# Editing a nanobody against a bacterial HMA domain

The target was an HMA (heavy-metal-associated) domain-containing protein from a Pseudomonadota bacterium, and the sequence used may be just one domain of it. The binder was a 120-residue nanobody. Every structure and outcome here is an in silico prediction, with binding judged from a model's interface score.

Target sequence: MRAVVIAISGMNNAAVARSVRSALELIRGVQDVEVRPQSAEAHVRFDPELVDDWQLCRAVQAVGCRGELRT

Starting nanobody: QVQLQESGGGLVQPGGSLRLSCAASGLIEGINFMSWYRQAPGKERELVATTNSGTTSSQYADSVKGRFTISRDNAKNTVSLQMNSLKPEDTAVYYCNLFAFKGERFSSYWGQGTQVTVSS

The two are predicted to dock like this:
Amino acid sequence: MRAVVIAISGMNNAAVARSVRSALELIRGVQDVEVRPQSAEAHVRFDPELVDDWQLCRAVQAVGCRGELRT
Amino acid sequence: QVQLQESGGGLVQPGGSLRLSCAASGLIEGINFMSWYRQAPGKERELVATTNSGTTSSQYADSVKGRFTISRDNAKNTVSLQMNSLKPEDTAVYYCNLFAFKGERFSSYWGQGTQVTVSS
């Protein structure tokens, strides 16, 4: 398992935050998702054999937000 | 079933150019991302370039910026990679990837790969 933090732009209300969480939770290989709207972050734990960190950012992009990986 | 077919690999001299193509078949609906990855012998697979179905934005690995261009034809579900100013370190198997929402999940689909060899 790996864990990353994704900085998310465009997450402007609770409905968008729910959409971000849902999109990440629906990725094969994602274990846990915590969306923190106040800090504009998603904390994601995932199986690196099934999904890579670039694909996590792509799922964020699919709901109309922009995601950038943090260290 | 989604299937990906790469083409356009080959042997080329340093400084040369190649154009890779990848065609996706099967039913693909909604927002999706087509990408090129590569894997050189003894190295991990790395992202080279990615683009999506809904925006004009593309992203590139630093090692290929200014030399490679990804383009996409949404009507044909085809992505291409124009590779210019090729270097021996670009030698790898290049894989097409589709990352798409299908069956209520985001999933990856991979092609079989096409060999690119850059040698003097």

Numbering runs sequentially along each chain, without an antibody scheme. The site on the target combined helical residues (A23, L26, W54, Q55, R58, A59, Q61 and A62) with loop residues (I27, R28 and P48 through D52).

In the starting model, the binder's CDR3 lay across the target's L26 and I27 and reached Q55, while CDR1 met the target's R58, Q61 and A62. The binder's framework residues Y37 and L47 touched the target's D52 and W54, respectively. A script chose the edits, all in the nanobody, and each variant was compared with the best so far, called the working design.

## F33L

The CDR1 edit F33L was predicted to diminish binding. The phenylalanine had rested against the target's R58 and Q61, and with leucine the model could not place the nanobody reliably. A flat ring probably suits those long side chains better than a smaller, branched group does. The starting design stayed in place.

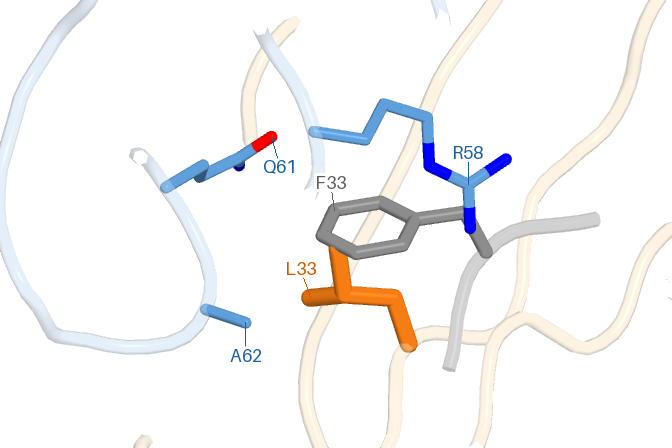
F33L near the target's R58, Q61 and A62, with the old side chain in gray, the new one in orange and target residues in blue. Each close-up shows one of several predicted models, with close polar atoms joined by dashes; the text counts only contacts that most of the models share.

## F101Y and R105E

With F101Y and R105E together in CDR3, predicted affinity decreased. The binder's F101 had packed against the target's L26, while R105 only grazed the target's L26, I27 and R28. No dependable pose emerged. Either a hydroxyl or a carboxylate could be unwelcome beside this largely nonpolar patch, and neither edit was kept.

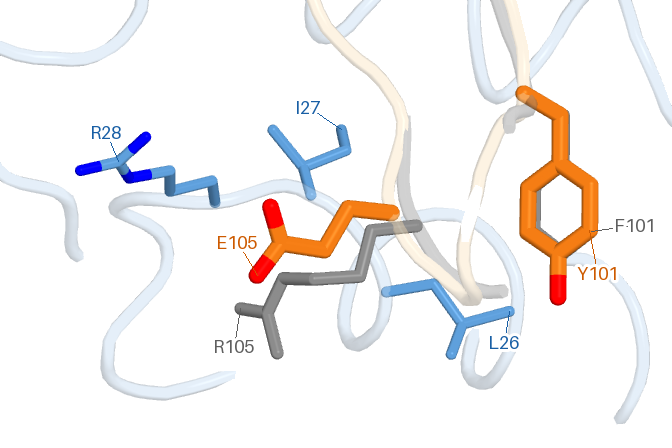
R105E and F101Y with the target's L26, I27 and R28.

## N52S and T55S

Two CDR2 edits, N52S and T55S, left the score essentially unchanged. The binder's N52 had only brushed the target's Q61, and its T55 had no lasting contact, so there was probably little to lose. The variant's pose was uncertain, however, and it was not adopted.

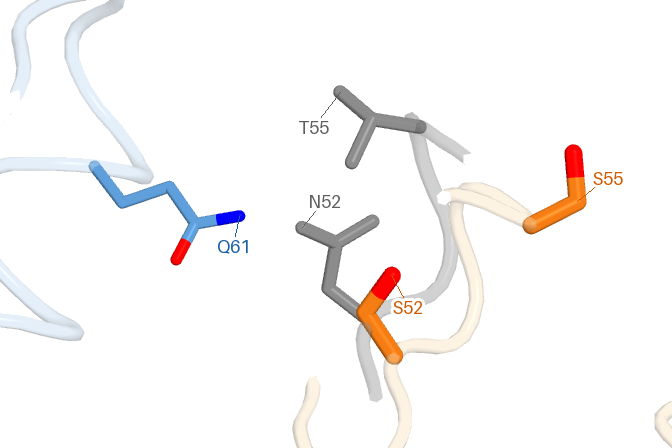
N52S and T55S with the target's Q61.

## N97D

N97D, at the base of CDR3, was inferior by the score and was dropped. The asparagine had sat at the fringe of the target's Q55, and the variant had no trustworthy pose. Aspartate has nearly the same shape but is charged and cannot donate a side-chain hydrogen bond, which may matter in a partly enclosed spot.

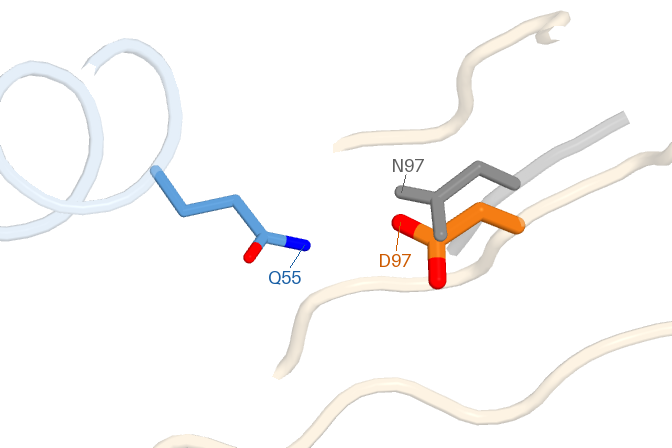
N97D beside the target's Q55.

## R105L

R105L on its own made no appreciable difference to predicted affinity. Leucine packed against the target's L26 and R28, which arginine had merely skimmed, but the binder's F106 lost its contact with the target's A62. The gain and loss may have cancelled. The starting sequence remained the working design.

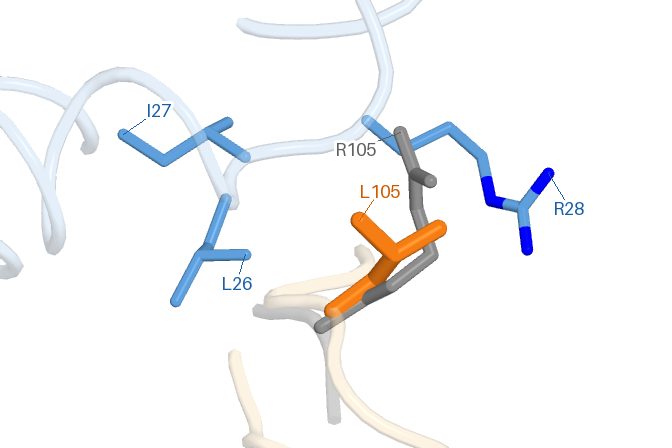
R105L with the target's L26, I27 and R28.

## S57D and F106W

Combining S57D in CDR2 with F106W in CDR3 was predicted to boost binding. The binder's D57 hydrogen-bonded to the target's Q61, which serine had hardly reached. Tryptophan retained phenylalanine's packing on the target's I27, A59 and A62 and its main-chain hydrogen bond to L26, though not the one to R28. It added packing on L26 and a hydrogen bond to the backbone of the target's A23, as suits a larger ring with an NH donor.

Either edit could explain the gain, and both entered the working design.

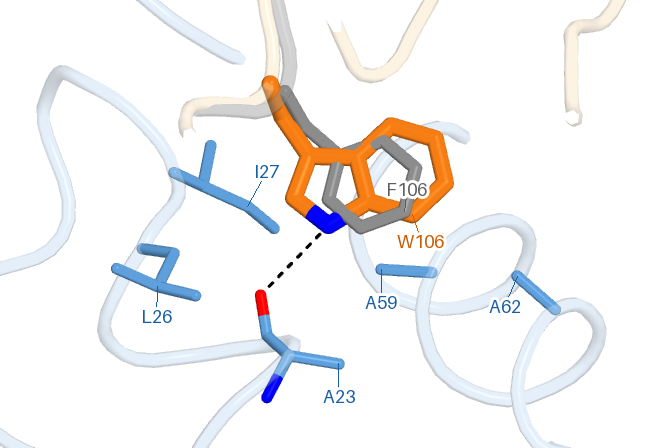
F106W among the target's A23, L26, I27, A59 and A62.

## F33Y and N97Y

Predicted affinity decreased sharply with F33Y and N97Y. In the working design, the binder's F33 packed on the target's R58 and Q61, and N97 now hydrogen-bonded to the target's Q55. The variant could not be positioned with confidence. Replacing a small amide with a bulky ring at 97 was the more drastic change and may have crowded the interface, but this pair could not establish that. It was set aside.

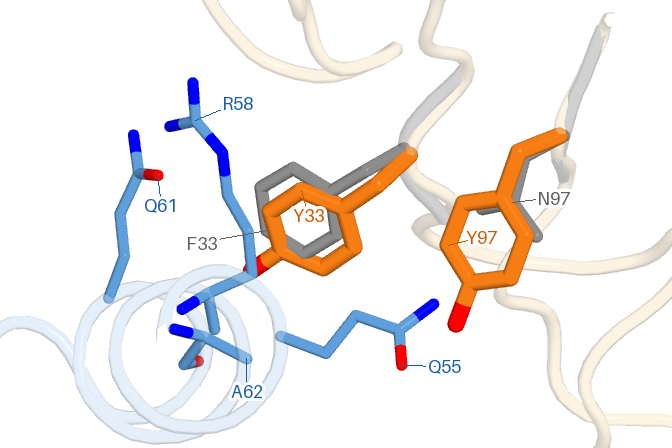
F33Y and N97Y, laid onto the earlier design's pose, with the target's Q55, R58, Q61 and A62.

## D57L and Q59R

The CDR2 pair D57L and Q59R was far inferior by the score and was discarded. The binder's D57 and Q59 had hydrogen-bonded to the target's Q61 and R58, respectively, and no convincing pose survived their replacement. Leucine's side chain cannot hydrogen-bond, and the new arginine would face a like charge on the target's R58, so both were plausible liabilities.

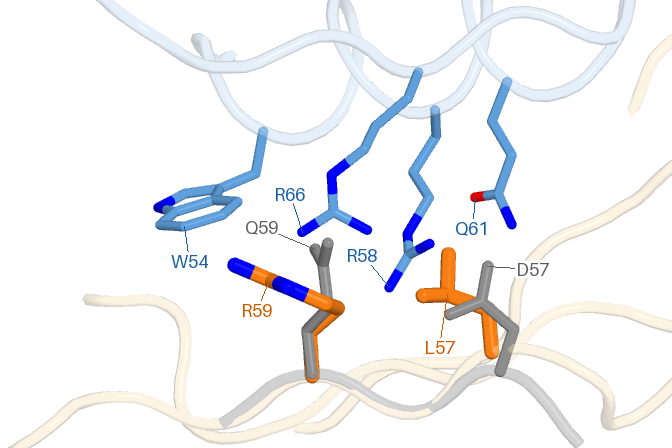
Q59R and D57L, overlaid on the earlier pose, with the target's W54, R58, Q61 and R66.

## G54A, R105I and S107T

With G54A in CDR2 and R105I and S107T in CDR3, predicted affinity increased. The binder's R105 had by now packed on the target's R28, and isoleucine covered both I27 and R28. The binder's T107 just reached that same arginine, whereas position 54 stayed out of contact. Elsewhere, the binder's F99 gained the target's V51, and W106 lost its bond to the target's A23.

Nonpolar packing at 105 is an attractive explanation, but leucine there had been neutral, so the other edits may have mattered. All three were carried forward.

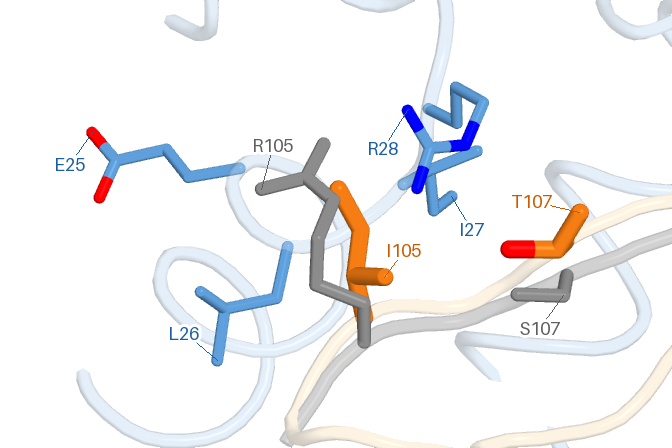
R105I and S107T with the target's E25, L26, I27 and R28.

## F33H, N52K and F99W

F33H, N52K and F99W together were predicted to diminish binding severely. The binder's F99 had been central, touching the target's I27, V51, Q55 and R58, and tryptophan may not fit that space. Histidine also offered a smaller, more polar ring to the target's R58 and Q61, while lysine put a positive charge near them where asparagine had made scant contact. Without a reliable pose these explanations remained guesses, and the working design stood.

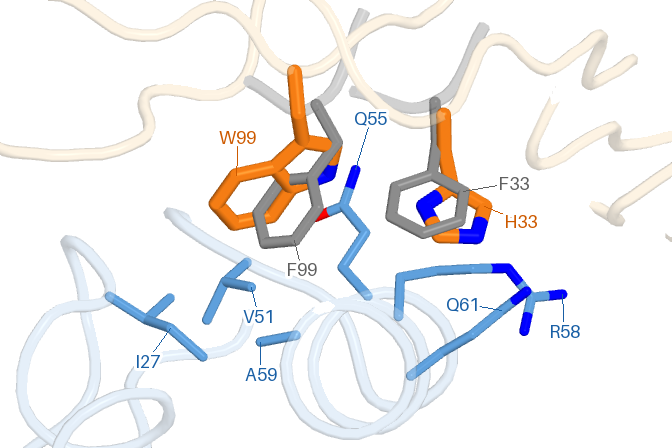
F99W and F33H, placed on the earlier pose, with the target's I27, V51, Q55, R58, A59 and Q61.

## F33Y and A100Q

F33Y, this time paired with A100Q in CDR3, was superior by the score. Tyrosine kept the packing on the target's R58 but not on Q61, and the binder's position 100 made no steady contact before or after. Farther away, the binder's framework R45 gained a hydrogen bond to the backbone of the target's P48.

The local contacts did not explain the gain. Tyrosine was evidently acceptable at 33, however, which cast suspicion on N97Y in the earlier pair. This variant became the working design.

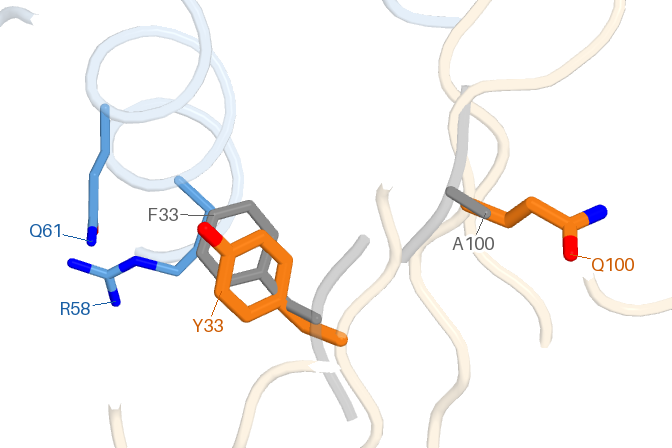
F33Y and A100Q with the target's R58 and Q61.

## D57Y, E104V and I105V

A steep decrease in predicted affinity followed D57Y, E104V and I105V. The edits removed the binder's carboxylate that bonded to the target's Q61, replaced a glutamate that grazed the target's L26, and shortened the side chain lying on the target's I27 and R28. The model found no secure pose, and nothing was kept. Both variants replacing D57 had fared badly, though neither isolated it.

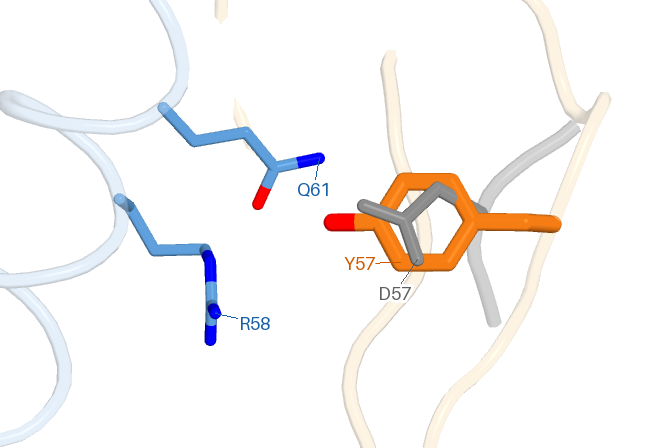
D57Y, superposed on the earlier pose, near the target's R58 and Q61.

## Y33L

The single edit Y33L was predicted to diminish binding greatly. The ring that had packed on the target's R58 was gone, and the pose became uncertain. Leucine had now lost to both phenylalanine and tyrosine, suggesting that this position needed a broad aromatic face more than simple hydrophobicity. Tyrosine stayed.

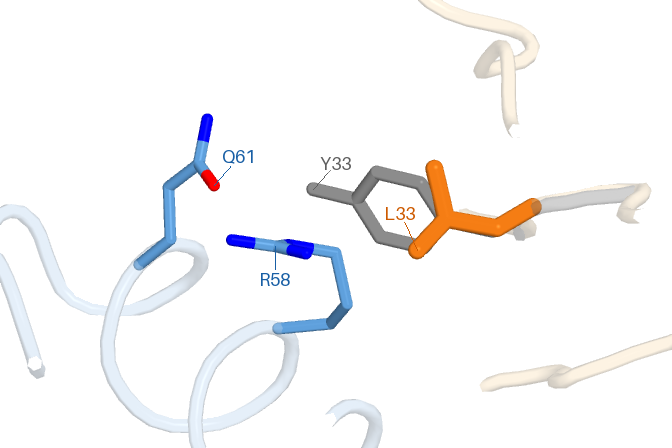
Y33L, shown on the earlier pose, with the target's R58 and Q61.

## I31L and S58I

I31L in CDR1 and S58I in CDR2 gave a variant that was superior by the score. Leucine touched the target's A62 more lightly than isoleucine had, and neither residue at the binder's position 58 made steady contact. Elsewhere, the binder's Y33 gained a hydrogen bond to the target's Q61, and W110 packed on the target's D52. The binder's F99 and W106 let go of the target's V51 and A62, respectively.

Any benefit was therefore probably indirect, perhaps a small resettling of the loops. Both edits joined the working design.

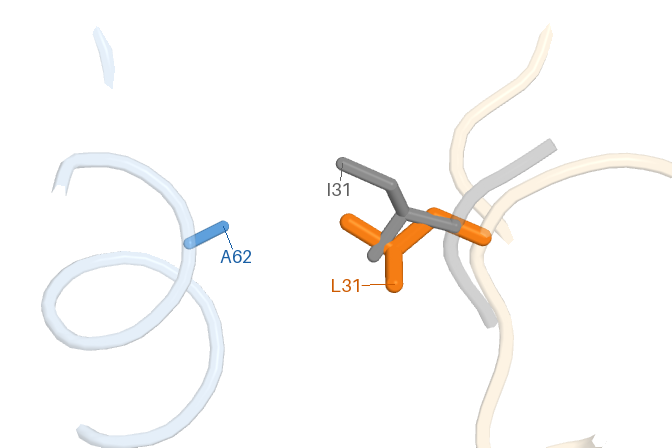
I31L beside the target's A62.

## N52D and I105R

Predicted affinity decreased markedly with N52D and I105R. The binder's position 52 had no steady contact in either form. Arginine at 105 packed on the target's L26 as well as R28, where isoleucine had been touching only R28, so lost contact was not the explanation. Restoring a positive charge beside the target's R28 may have been costly, or the aspartate may have disturbed CDR2. The pair was rejected.

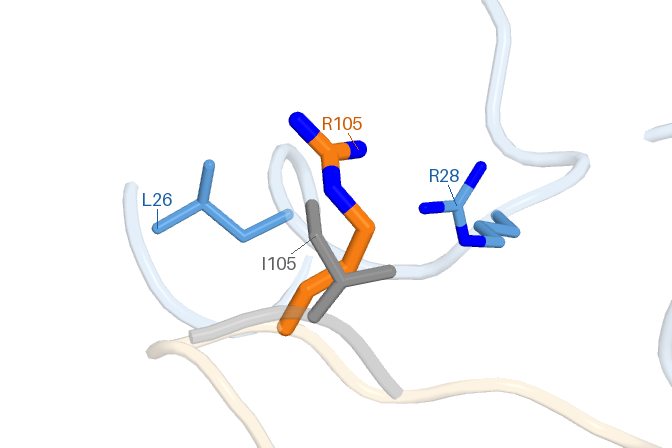
I105R with the target's L26 and R28.

## E104G and I105Q

The neighbouring edits E104G and I105Q were much inferior by the score. Glutamine kept the packing on the target's R28 and added a hydrogen bond to it, while glycine, like the glutamate, only skirted the target's L26. In CDR2, the binder's Q59 regained a bond to the target's R58, but D57 lost its bond to the target's Q61. That loss, or glycine loosening CDR3, may have outweighed the new bonds. The working design was unchanged.

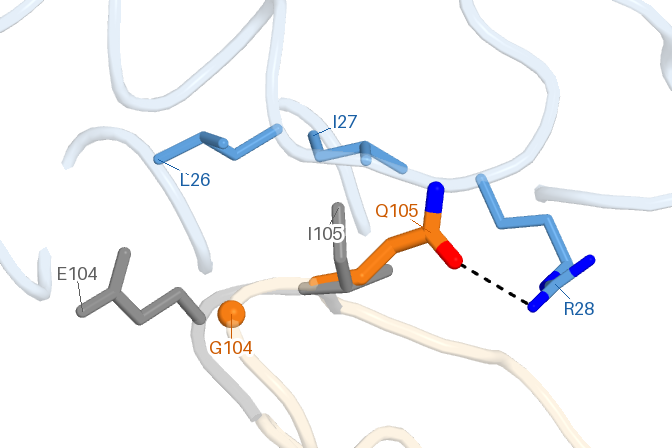
I105Q and E104G with the target's L26, I27 and R28.

## Y33F and S108I

Y33F with the CDR3 edit S108I was predicted to diminish binding substantially. Each removed a hydroxyl and its hydrogen bond, Y33's to the target's Q61 and S108's to the target's Q55. Phenylalanine still lay on the target's R58, and isoleucine packed on the target's V51 and Q55, but the pose shifted.

The binder's W106 recovered the target's A23 and A62. Against that, the binder's R45 lost a salt bridge with the target's D52, N97 its bond to Q55, and I105 its packing on R28. Since phenylalanine had served in earlier working designs, extra bulk at 108 was the likelier cause. Neither edit was retained.

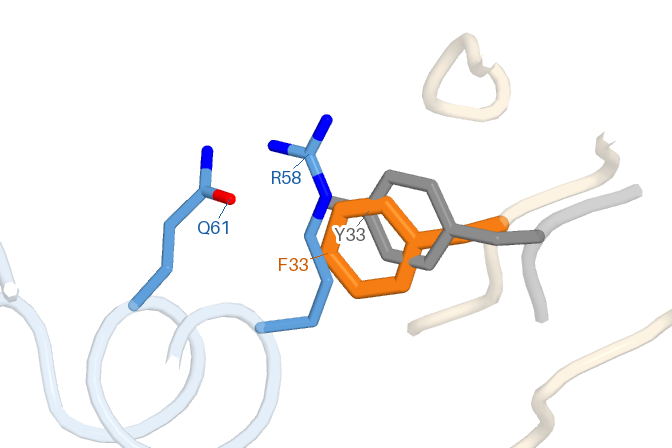
Y33F with the target's R58 and Q61.

## T50N

With T50N alone, in CDR2, predicted affinity increased. The threonine had made no steady contact, whereas asparagine packed on the target's W54, although the binder's Y33 gave up its hydrogen bond to the target's Q61. The slightly longer side chain with its flat amide probably reached the indole more easily. The edit was kept.

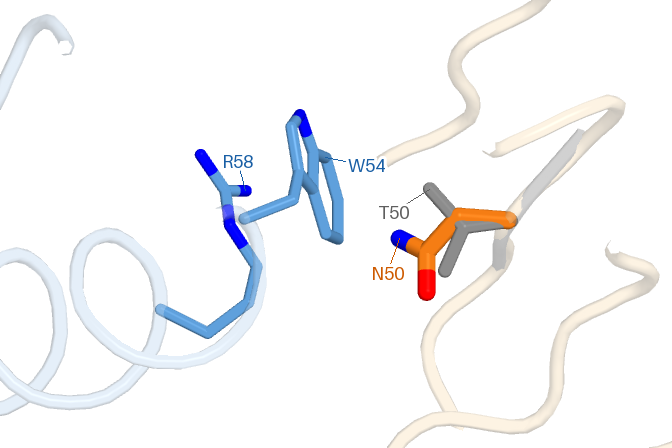
T50N with the target's W54 and R58.

## The resulting design

That variant was the overall best, far superior to the start by the score and with a confidently predicted interface. It carried I31L, F33Y, T50N, G54A, S57D, S58I, A100Q, R105I, F106W and S107T.

Final nanobody: QVQLQESGGGLVQPGGSLRLSCAASGLIEGLNYMSWYRQAPGKERELVANTNSATTDIQYADSVKGRFTISRDNAKNTVSLQMNSLKPEDTAVYYCNLFQFKGEIWTSYWGQGTQVTVSS

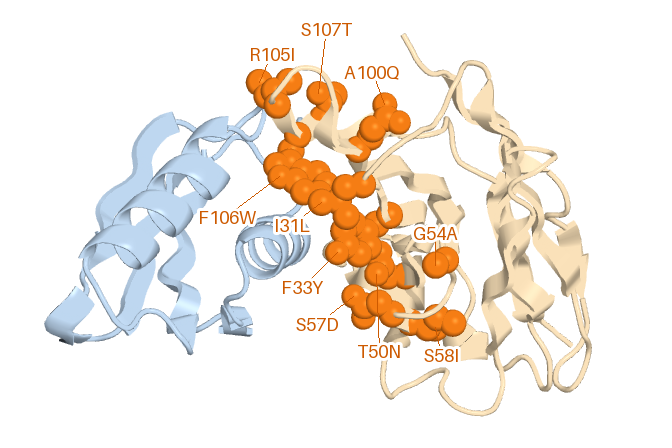
The final complex, with the target in pale blue, the binder in pale orange and side chains that differ from the start as orange spheres.

## What this target wants from a binder

The predictions favored nonpolar CDR3 side chains over the target's I27. The binder's F99 spanned the target's I27, Q55 and R58, and I105 covered I27 and R28. The binder's W106 packed on the target's I27 and A59 while pairing its backbone with L26 and R28.

Along the target's helix from W54 to Q61, the models preferred a mix of packing and polar contacts. Phenylalanine or tyrosine at binder position 33 lay against the target's R58, and the binder's D57 formed a salt bridge with that arginine and a hydrogen bond to Q61. The small, neutral N97 and S108 of the binder hydrogen-bonded to the target's Q55, and its L47, N50 and Q59 surrounded the target's W54. The framework contributed too, with Y37, R45 and W110 meeting the target's D52.

The clearest things to avoid, by these predictions, were leucine at 33 and aspartate at 97, each tested alone. Bulk at 97, 99 or 108, loss of the acid at 57, and positive charge facing the target's arginines also looked unfavorable, though that evidence came from combined edits.